# Nanobody design against a bacterial Roadblock/LAMTOR2 domain-containing protein

Target: MLKHLLISNDGLMIASALPTGVDEDRVGAMSAALLSLGDRAGRELARGSIDRIMIQGEKGYVIMTSSGDEAVLTIMAKPNAKLGLIFLDIKRASEALAKLI

Starting nanobody, numbered sequentially along the chain: QVQLVESGGGLVQAGGSLRLSCVVSGSVSSFLGAGWYRQAPGKQRELVAAILASGVPFYVDSVKGRFTISKDNAKKTVYLQMNSLKPEDTADYFCNLVLDNRDGTTVWGQGTQVTVSS

All structures and binding outcomes here come from computation, not from experiment.

## The CDR loops and their edges

The binder's Val56 (CDR2) and Asn101 (CDR3) make no steady contact with the target. What does Val56→Thr/Asn101→Asp do?

Result: The candidate scores level with the starting design, which remains the parent, the best design so far. Neither new residue finds a partner, though the binder's Asp103 gains a backbone hydrogen bond to target Lys99.

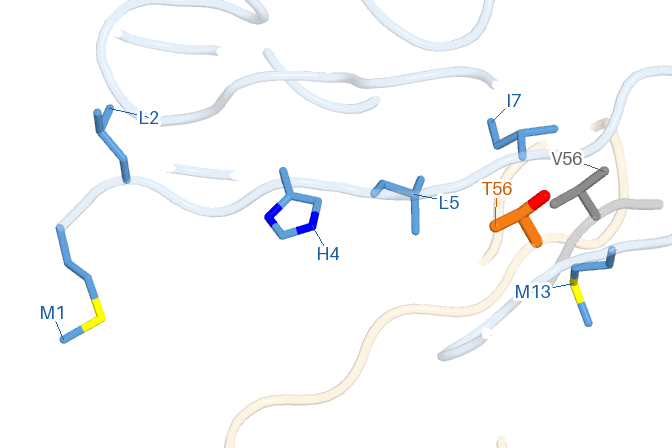
Val56→Thr near target His4 and Leu5, with the old side chain gray, the new one orange and target residues blue. These views use one predicted model apiece and draw its polar contacts as dashes; some don't hold up in repeat predictions, and the text doesn't count them.

Gly35 in CDR1 grazes target Leu100. How does Gly35→Arg fare?

Result: A large predicted loss, with no reliable binding pose. A long, charged side chain probably cannot fit beside this leucine.

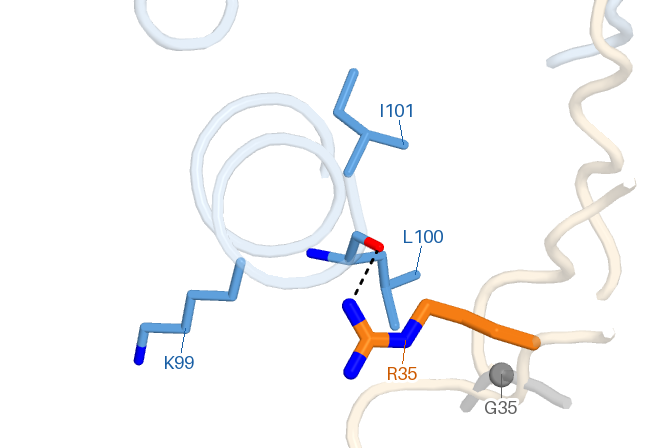
Gly35→Arg with target Lys99, Leu100 and Ile101.

Gly55 in CDR2 has no lasting target contact. What follows from Gly55→Gln?

Result: Predicted affinity is essentially unchanged, and the parent stays. Glutamine makes no steady contact either.

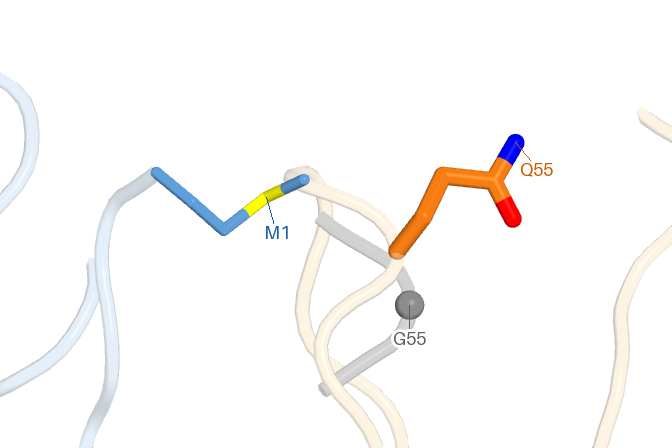
Gly55→Gln with target Met1.

What does Val56→Met do at the parent's other unengaged CDR2 position?

Result: It ties with the parent in silico and is not kept. Methionine reaches His4 and Ile75 on the target's strands, apparently too modest an addition to matter.

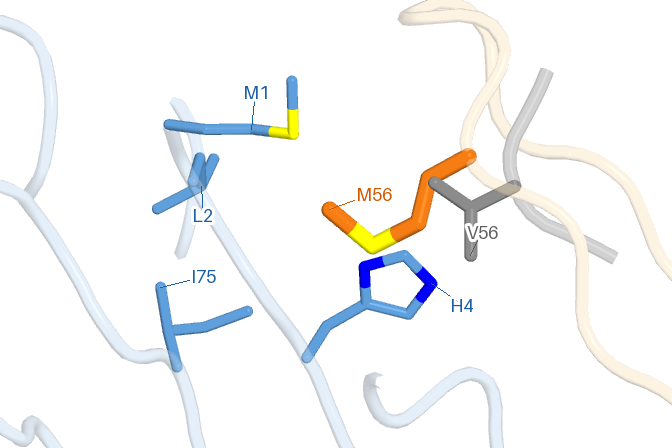
Val56→Met with target His4 and Ile75.

Gly55 is still without a partner. How does Gly55→Tyr compare?

Result: Again the prediction hardly moves, and glycine stays. Tyrosine also fails to engage, suggesting that this position lies outside the interface.

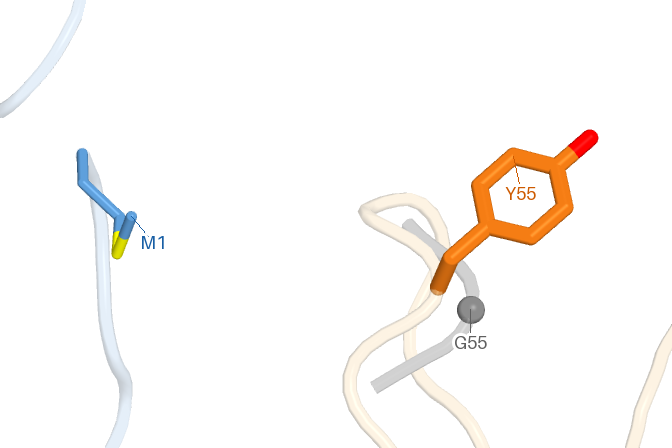
Gly55→Tyr with target Met1.

Leu32 in CDR1 rests against Ala96 on a target helix. What happens with Leu32→Trp?

Result: The candidate scores far below the parent and has no dependable pose. The indole ring may be too bulky this close to the helix.

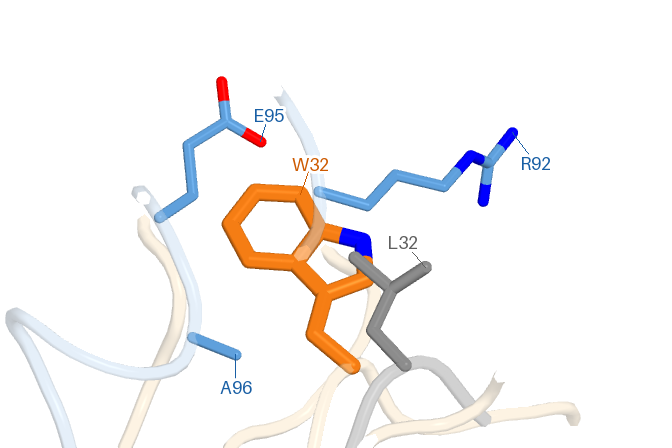
Leu32→Trp with target Arg92, Glu95 and Ala96.

What about Gly35→Met, at the glycine that brushes target Leu100?

Result: This is expected to reduce affinity sharply, and no convincing complex emerges. Since uncharged methionine fares like arginine, size is a likelier problem than charge.

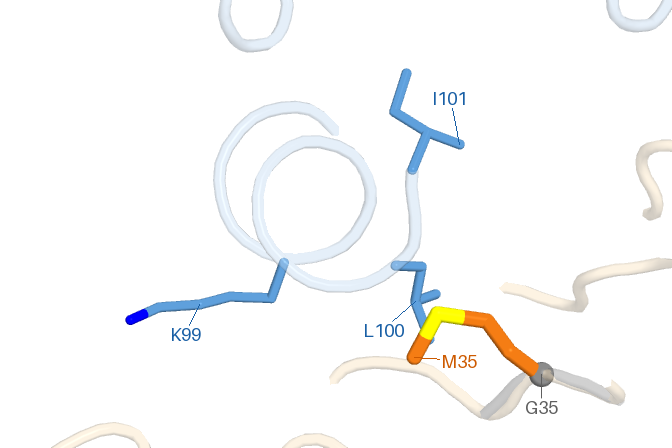
Gly35→Met, overlaid on the parent's pose, with target Lys99, Leu100 and Ile101.

Gly35 lightly touches target Leu100, while Val56 holds nothing. What does Gly35→Met/Val56→Lys give?

Result: Another large predicted loss, with the pose uncertain. Met35 does this alone, so little can be learned about lysine.

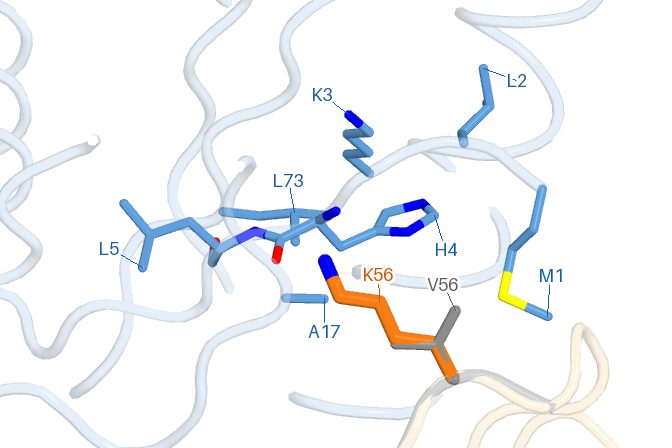
Val56→Lys, overlaid on the parent's pose, with target Leu2, His4 and Leu73.

## CDR2 and the target's strands

Phe58 in CDR2 packs against Leu97 on the target helix. What is the effect of Phe58→Asn?

Result: It underperforms the parent in silico. Asparagine only skims target His4, Ala15, Ser16 and Ala17, and the small polar group probably cannot make up for the ring's hydrophobic packing.

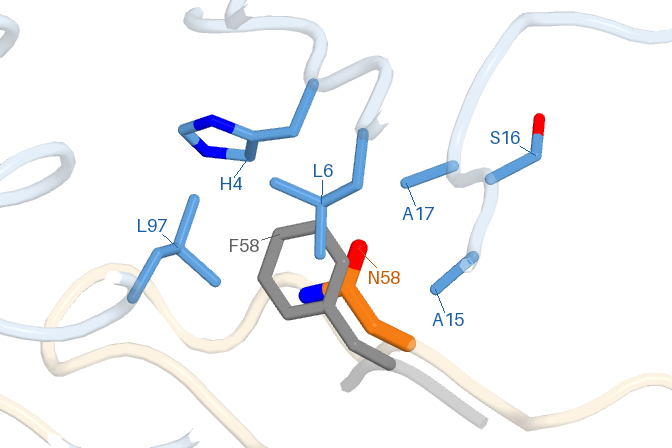
Phe58→Asn with target His4, Ala15, Ser16 and Leu97.

The parent's Val56 still has no steady partner. How does Val56→Trp fare?

Result: A predicted gain, and the candidate becomes the parent. Trp56 packs against target Leu2, His4, Ile75, Asp89, Ile90 and Ala93, and hydrogen-bonds to His4. Its broad ring spans strand and helix, likely filling space that smaller residues leave open. The binder's Phe58 also gains packing with target His4 and Leu73, and its Tyr59 forms a backbone-to-backbone hydrogen bond with target Ser16.

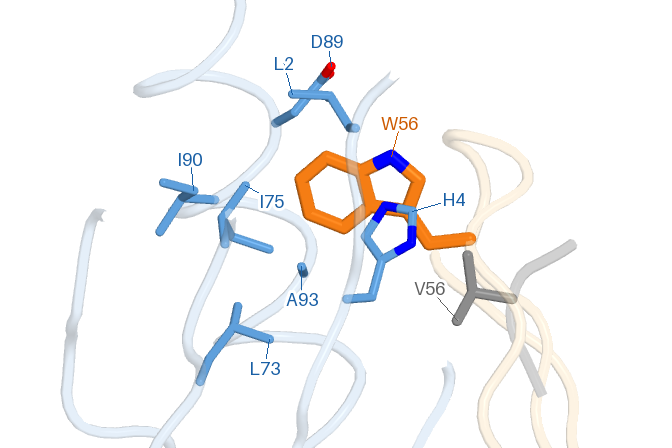
Val56→Trp with target His4, Ile75, Ile90 and Ala93.

Phe58 now lies against target His4, Leu6, Ala15 and Leu73. What does Phe58→Pro do?

Result: The candidate scores below the parent. Proline barely reaches Ala15, the Tyr59 bond to target Ser16 disappears, and Trp56 leaves target Leu2. Proline offers less surface and may also distort the binder's backbone.

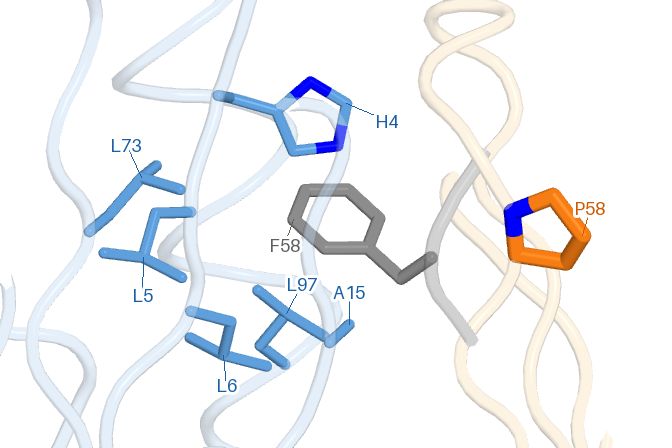
Phe58→Pro with target His4, Leu6, Ala15 and Leu73.

Tyr59 in CDR2 bonds through its backbone to target Ser16, and Val98 in CDR3 contacts target Lys99 and Leu100. What comes of Tyr59→Leu/Val98→Tyr?

Result: The pair is expected to reduce affinity. Leu59 keeps the bond, which needs no particular side chain, while Tyr98 trades Leu100 for Ala96. The binder's Leu32 loses Ala96, and its Asp100 loses a salt bridge to target Arg92. Crowding by tyrosine is plausible, but neither replacement is tested alone.

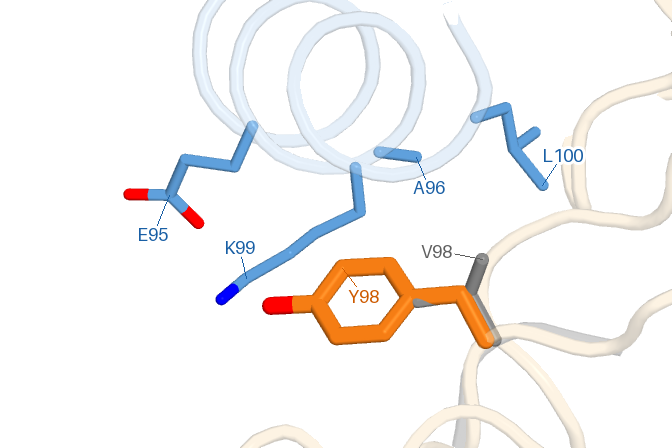
Val98→Tyr with target Ala96, Lys99 and Leu100.

With Phe58 still against target His4, Leu6, Ala15 and Leu73, what does Phe58→Trp bring?

Result: A predicted loss. Trp58 packs against target Ile14 and hydrogen-bonds to its backbone, but Trp56 loses Asp89, Ile90 and Ala93. In this parent, the larger ring seems to draw CDR2 away from the helix.

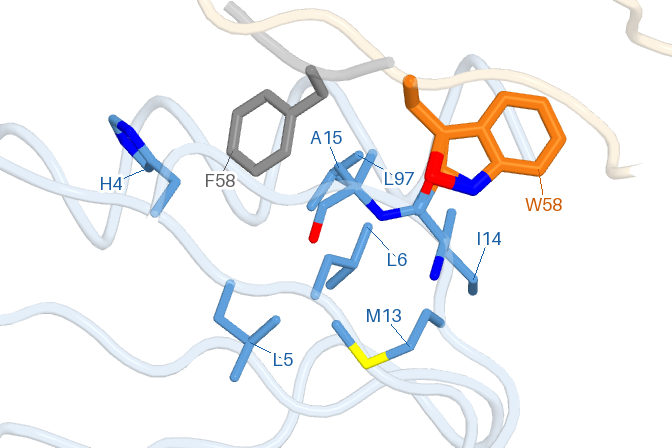
Phe58→Trp with target His4, Ile14 and Ala15.

Trp56 bridges the target's strands and helix, and Asp103 in CDR3 just touches target Lys99. How does Trp56→Tyr/Asp103→Pro compare?

Result: It underperforms in silico, so Trp56 stays. Neither new residue holds a steady contact, and the Tyr59 bond to target Ser16 is gone. Losing tryptophan's extensive packing is the likely cause, though proline may contribute.

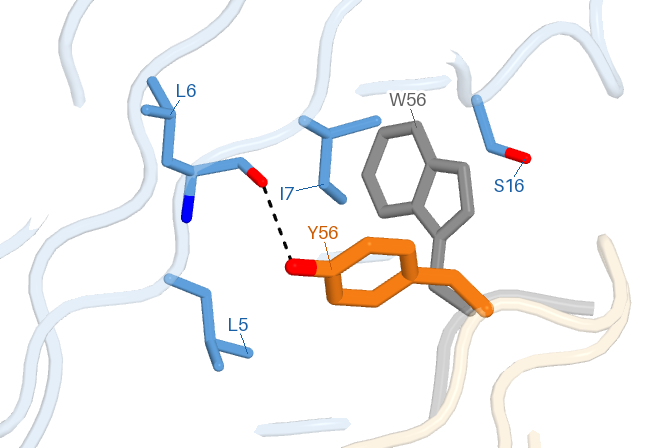
Trp56→Tyr, with the parent overlaid on the new pose, near target Leu5, Leu6 and Ile7.

## The face of the target helix

In CDR2, Ala50 grazes target Leu100 and Leu52 sits against target Ala93 and Leu97. What does Ala50→Leu/Leu52→Phe do?

Result: The pair is expected to enhance affinity, and both are carried forward. Leu50 packs against Leu100, while Phe52 keeps Ala93 and Leu97 and adds Leu5 and Ala96. Fuller coverage of this hydrophobic patch probably explains the gain, though the credit cannot be divided. Meanwhile, Phe58 leaves target His4 and Leu73, and Tyr59 loses its bond to Ser16.

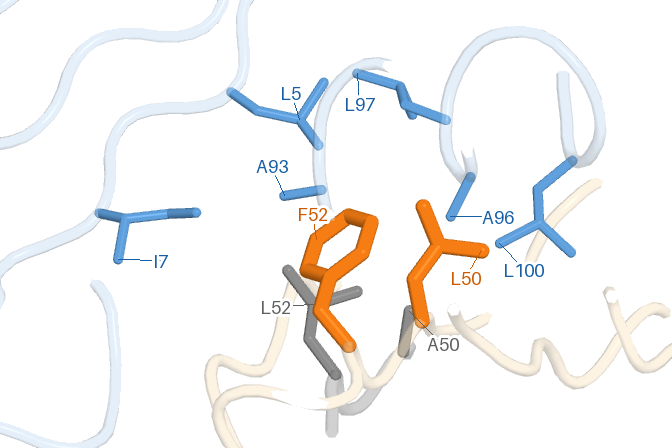
Ala50→Leu/Leu52→Phe with target Leu5, Ala93, Ala96, Leu97 and Leu100.

Phe58 now rests on target Leu5. How does Phe58→Trp fare in this parent?

Result: The candidate scores above the parent and succeeds it. Trp58 stays on Leu5, and Phe52 gains target Ile7. The same replacement gave a predicted loss earlier, which suggests that Leu50 and Phe52 reseat CDR2 in a way that accommodates the larger ring.

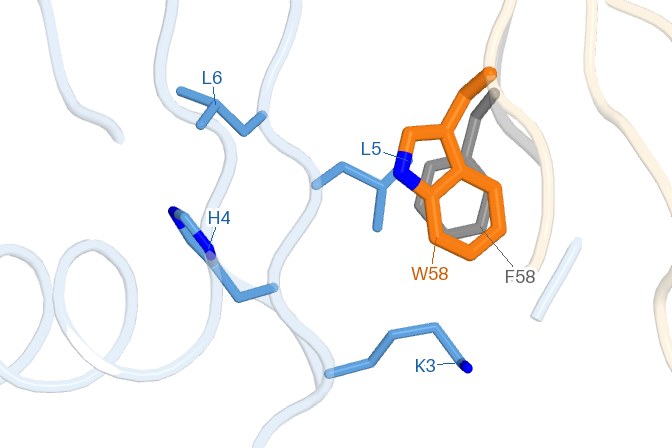
Phe58→Trp with target His4, Leu5 and Leu6.

Ala34 in CDR1 brushes target Leu100, and Asp100 in CDR3 forms a salt bridge with target Arg92. What follows from Ala34→Val/Asp100→Tyr?

Result: A steep predicted loss, without a trustworthy pose. Tyrosine removes the charge that pairs with Arg92, and branched valine may crowd the contact with Leu100. Either could be responsible.

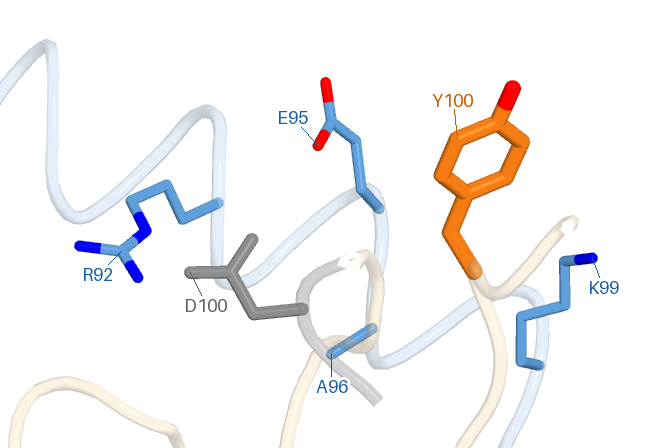
Asp100→Tyr, overlaid on the parent's pose, with target Arg92, Glu95, Ala96 and Lys99.

Gly33 in CDR1 skims target Ala96 and Leu100, and Ser54 in CDR2 contacts target Asp89. What happens with Gly33→Ser/Ser54→Tyr?

Result: The candidate scores far below the parent and cannot be placed reliably. Both replacements add bulk near the helix, so a clash is plausible at either site.

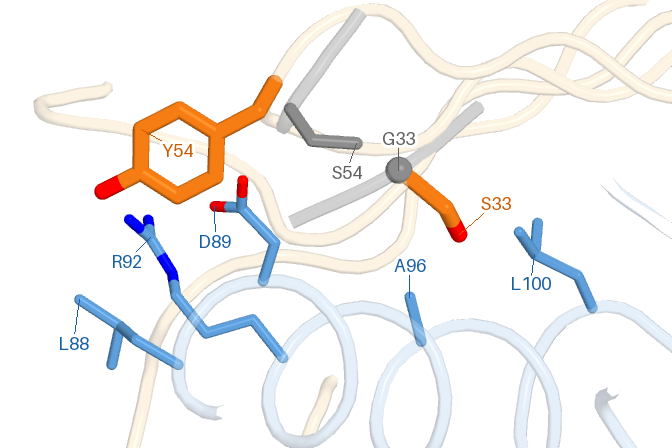
Gly33→Ser/Ser54→Tyr, overlaid on the parent's pose, with target Asp89, Ala96 and Leu100.

Phe52 nestles among target Leu5, Ile7, Ala93, Ala96 and Leu97. What does Phe52→Trp do?

Result: It is expected to reduce affinity greatly, and no credible pose remains. The pocket seems to have room for a phenyl ring but not for an indole.

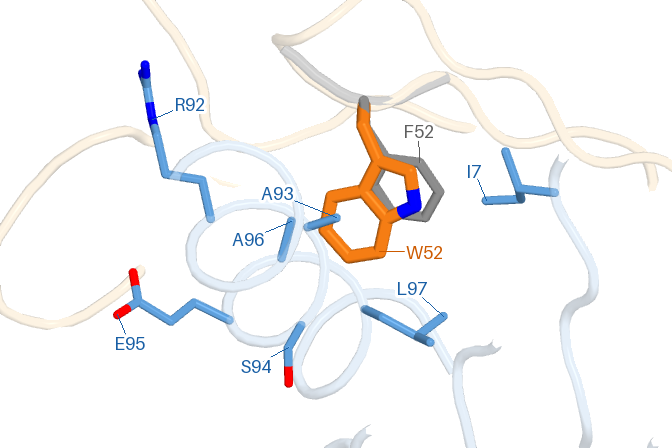
Phe52→Trp, overlaid on the parent's pose, with target Ile7, Ala93, Ala96 and Leu97.

## What this target wants from a binder

The best design carries Ala50→Leu/Leu52→Phe/Val56→Trp/Phe58→Trp. It far outperforms the starting nanobody in silico, and its interface is predicted with confidence.

Final sequence: QVQLVESGGGLVQAGGSLRLSCVVSGSVSSFLGAGWYRQAPGKQRELVALIFASGWPWYVDSVKGRFTISKDNAKKTVYLQMNSLKPEDTADYFCNLVLDNRDGTTVWGQGTQVTVSS

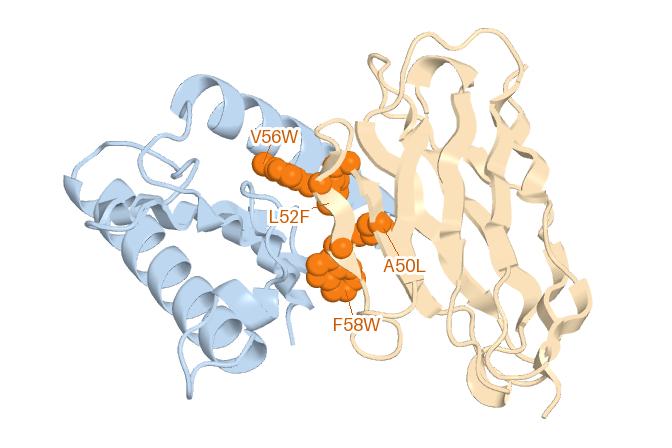
The final complex, with the target pale blue, the binder pale orange and side chains that differ from the start as orange spheres.

The predictions favor a hydrophobic CDR2 fitted between the target's strands and helix. Tryptophan at binder position 56 covers target Ile7, Ile75, Asp89, Ile90 and Ala93, and in the final model hydrogen-bonds to Asn9. Phenylalanine at 52 fills the pocket around Leu5, Ile7, Ala93, Ala96 and Leu97, with leucine at 50 against Leu100. Position 58 prefers an aromatic ring, with tryptophan favored only once Leu50 and Phe52 are present.

Around this core, the favored design keeps Leu32 against target Arg92 and Ala96, and Val98 against Lys99 and Leu100. Binder Asp100 and Lys64 form salt bridges with target Arg92 and Glu24, respectively, and framework Tyr37 hydrogen-bonds to the backbone of Leu100. Binder Asp61 remains near the like-charged Glu24, a possible repulsion that no candidate tests directly.

The predictions argue against long side chains at binder position 35, tryptophan at 32 or 52, and asparagine or proline at 58. Enlarging 33, 34, 54 or 98, or giving up Asp100 or Trp56, also looks unfavorable, though that evidence comes only from paired replacements. Position 55 tolerates both replacements tried and gains nothing from either.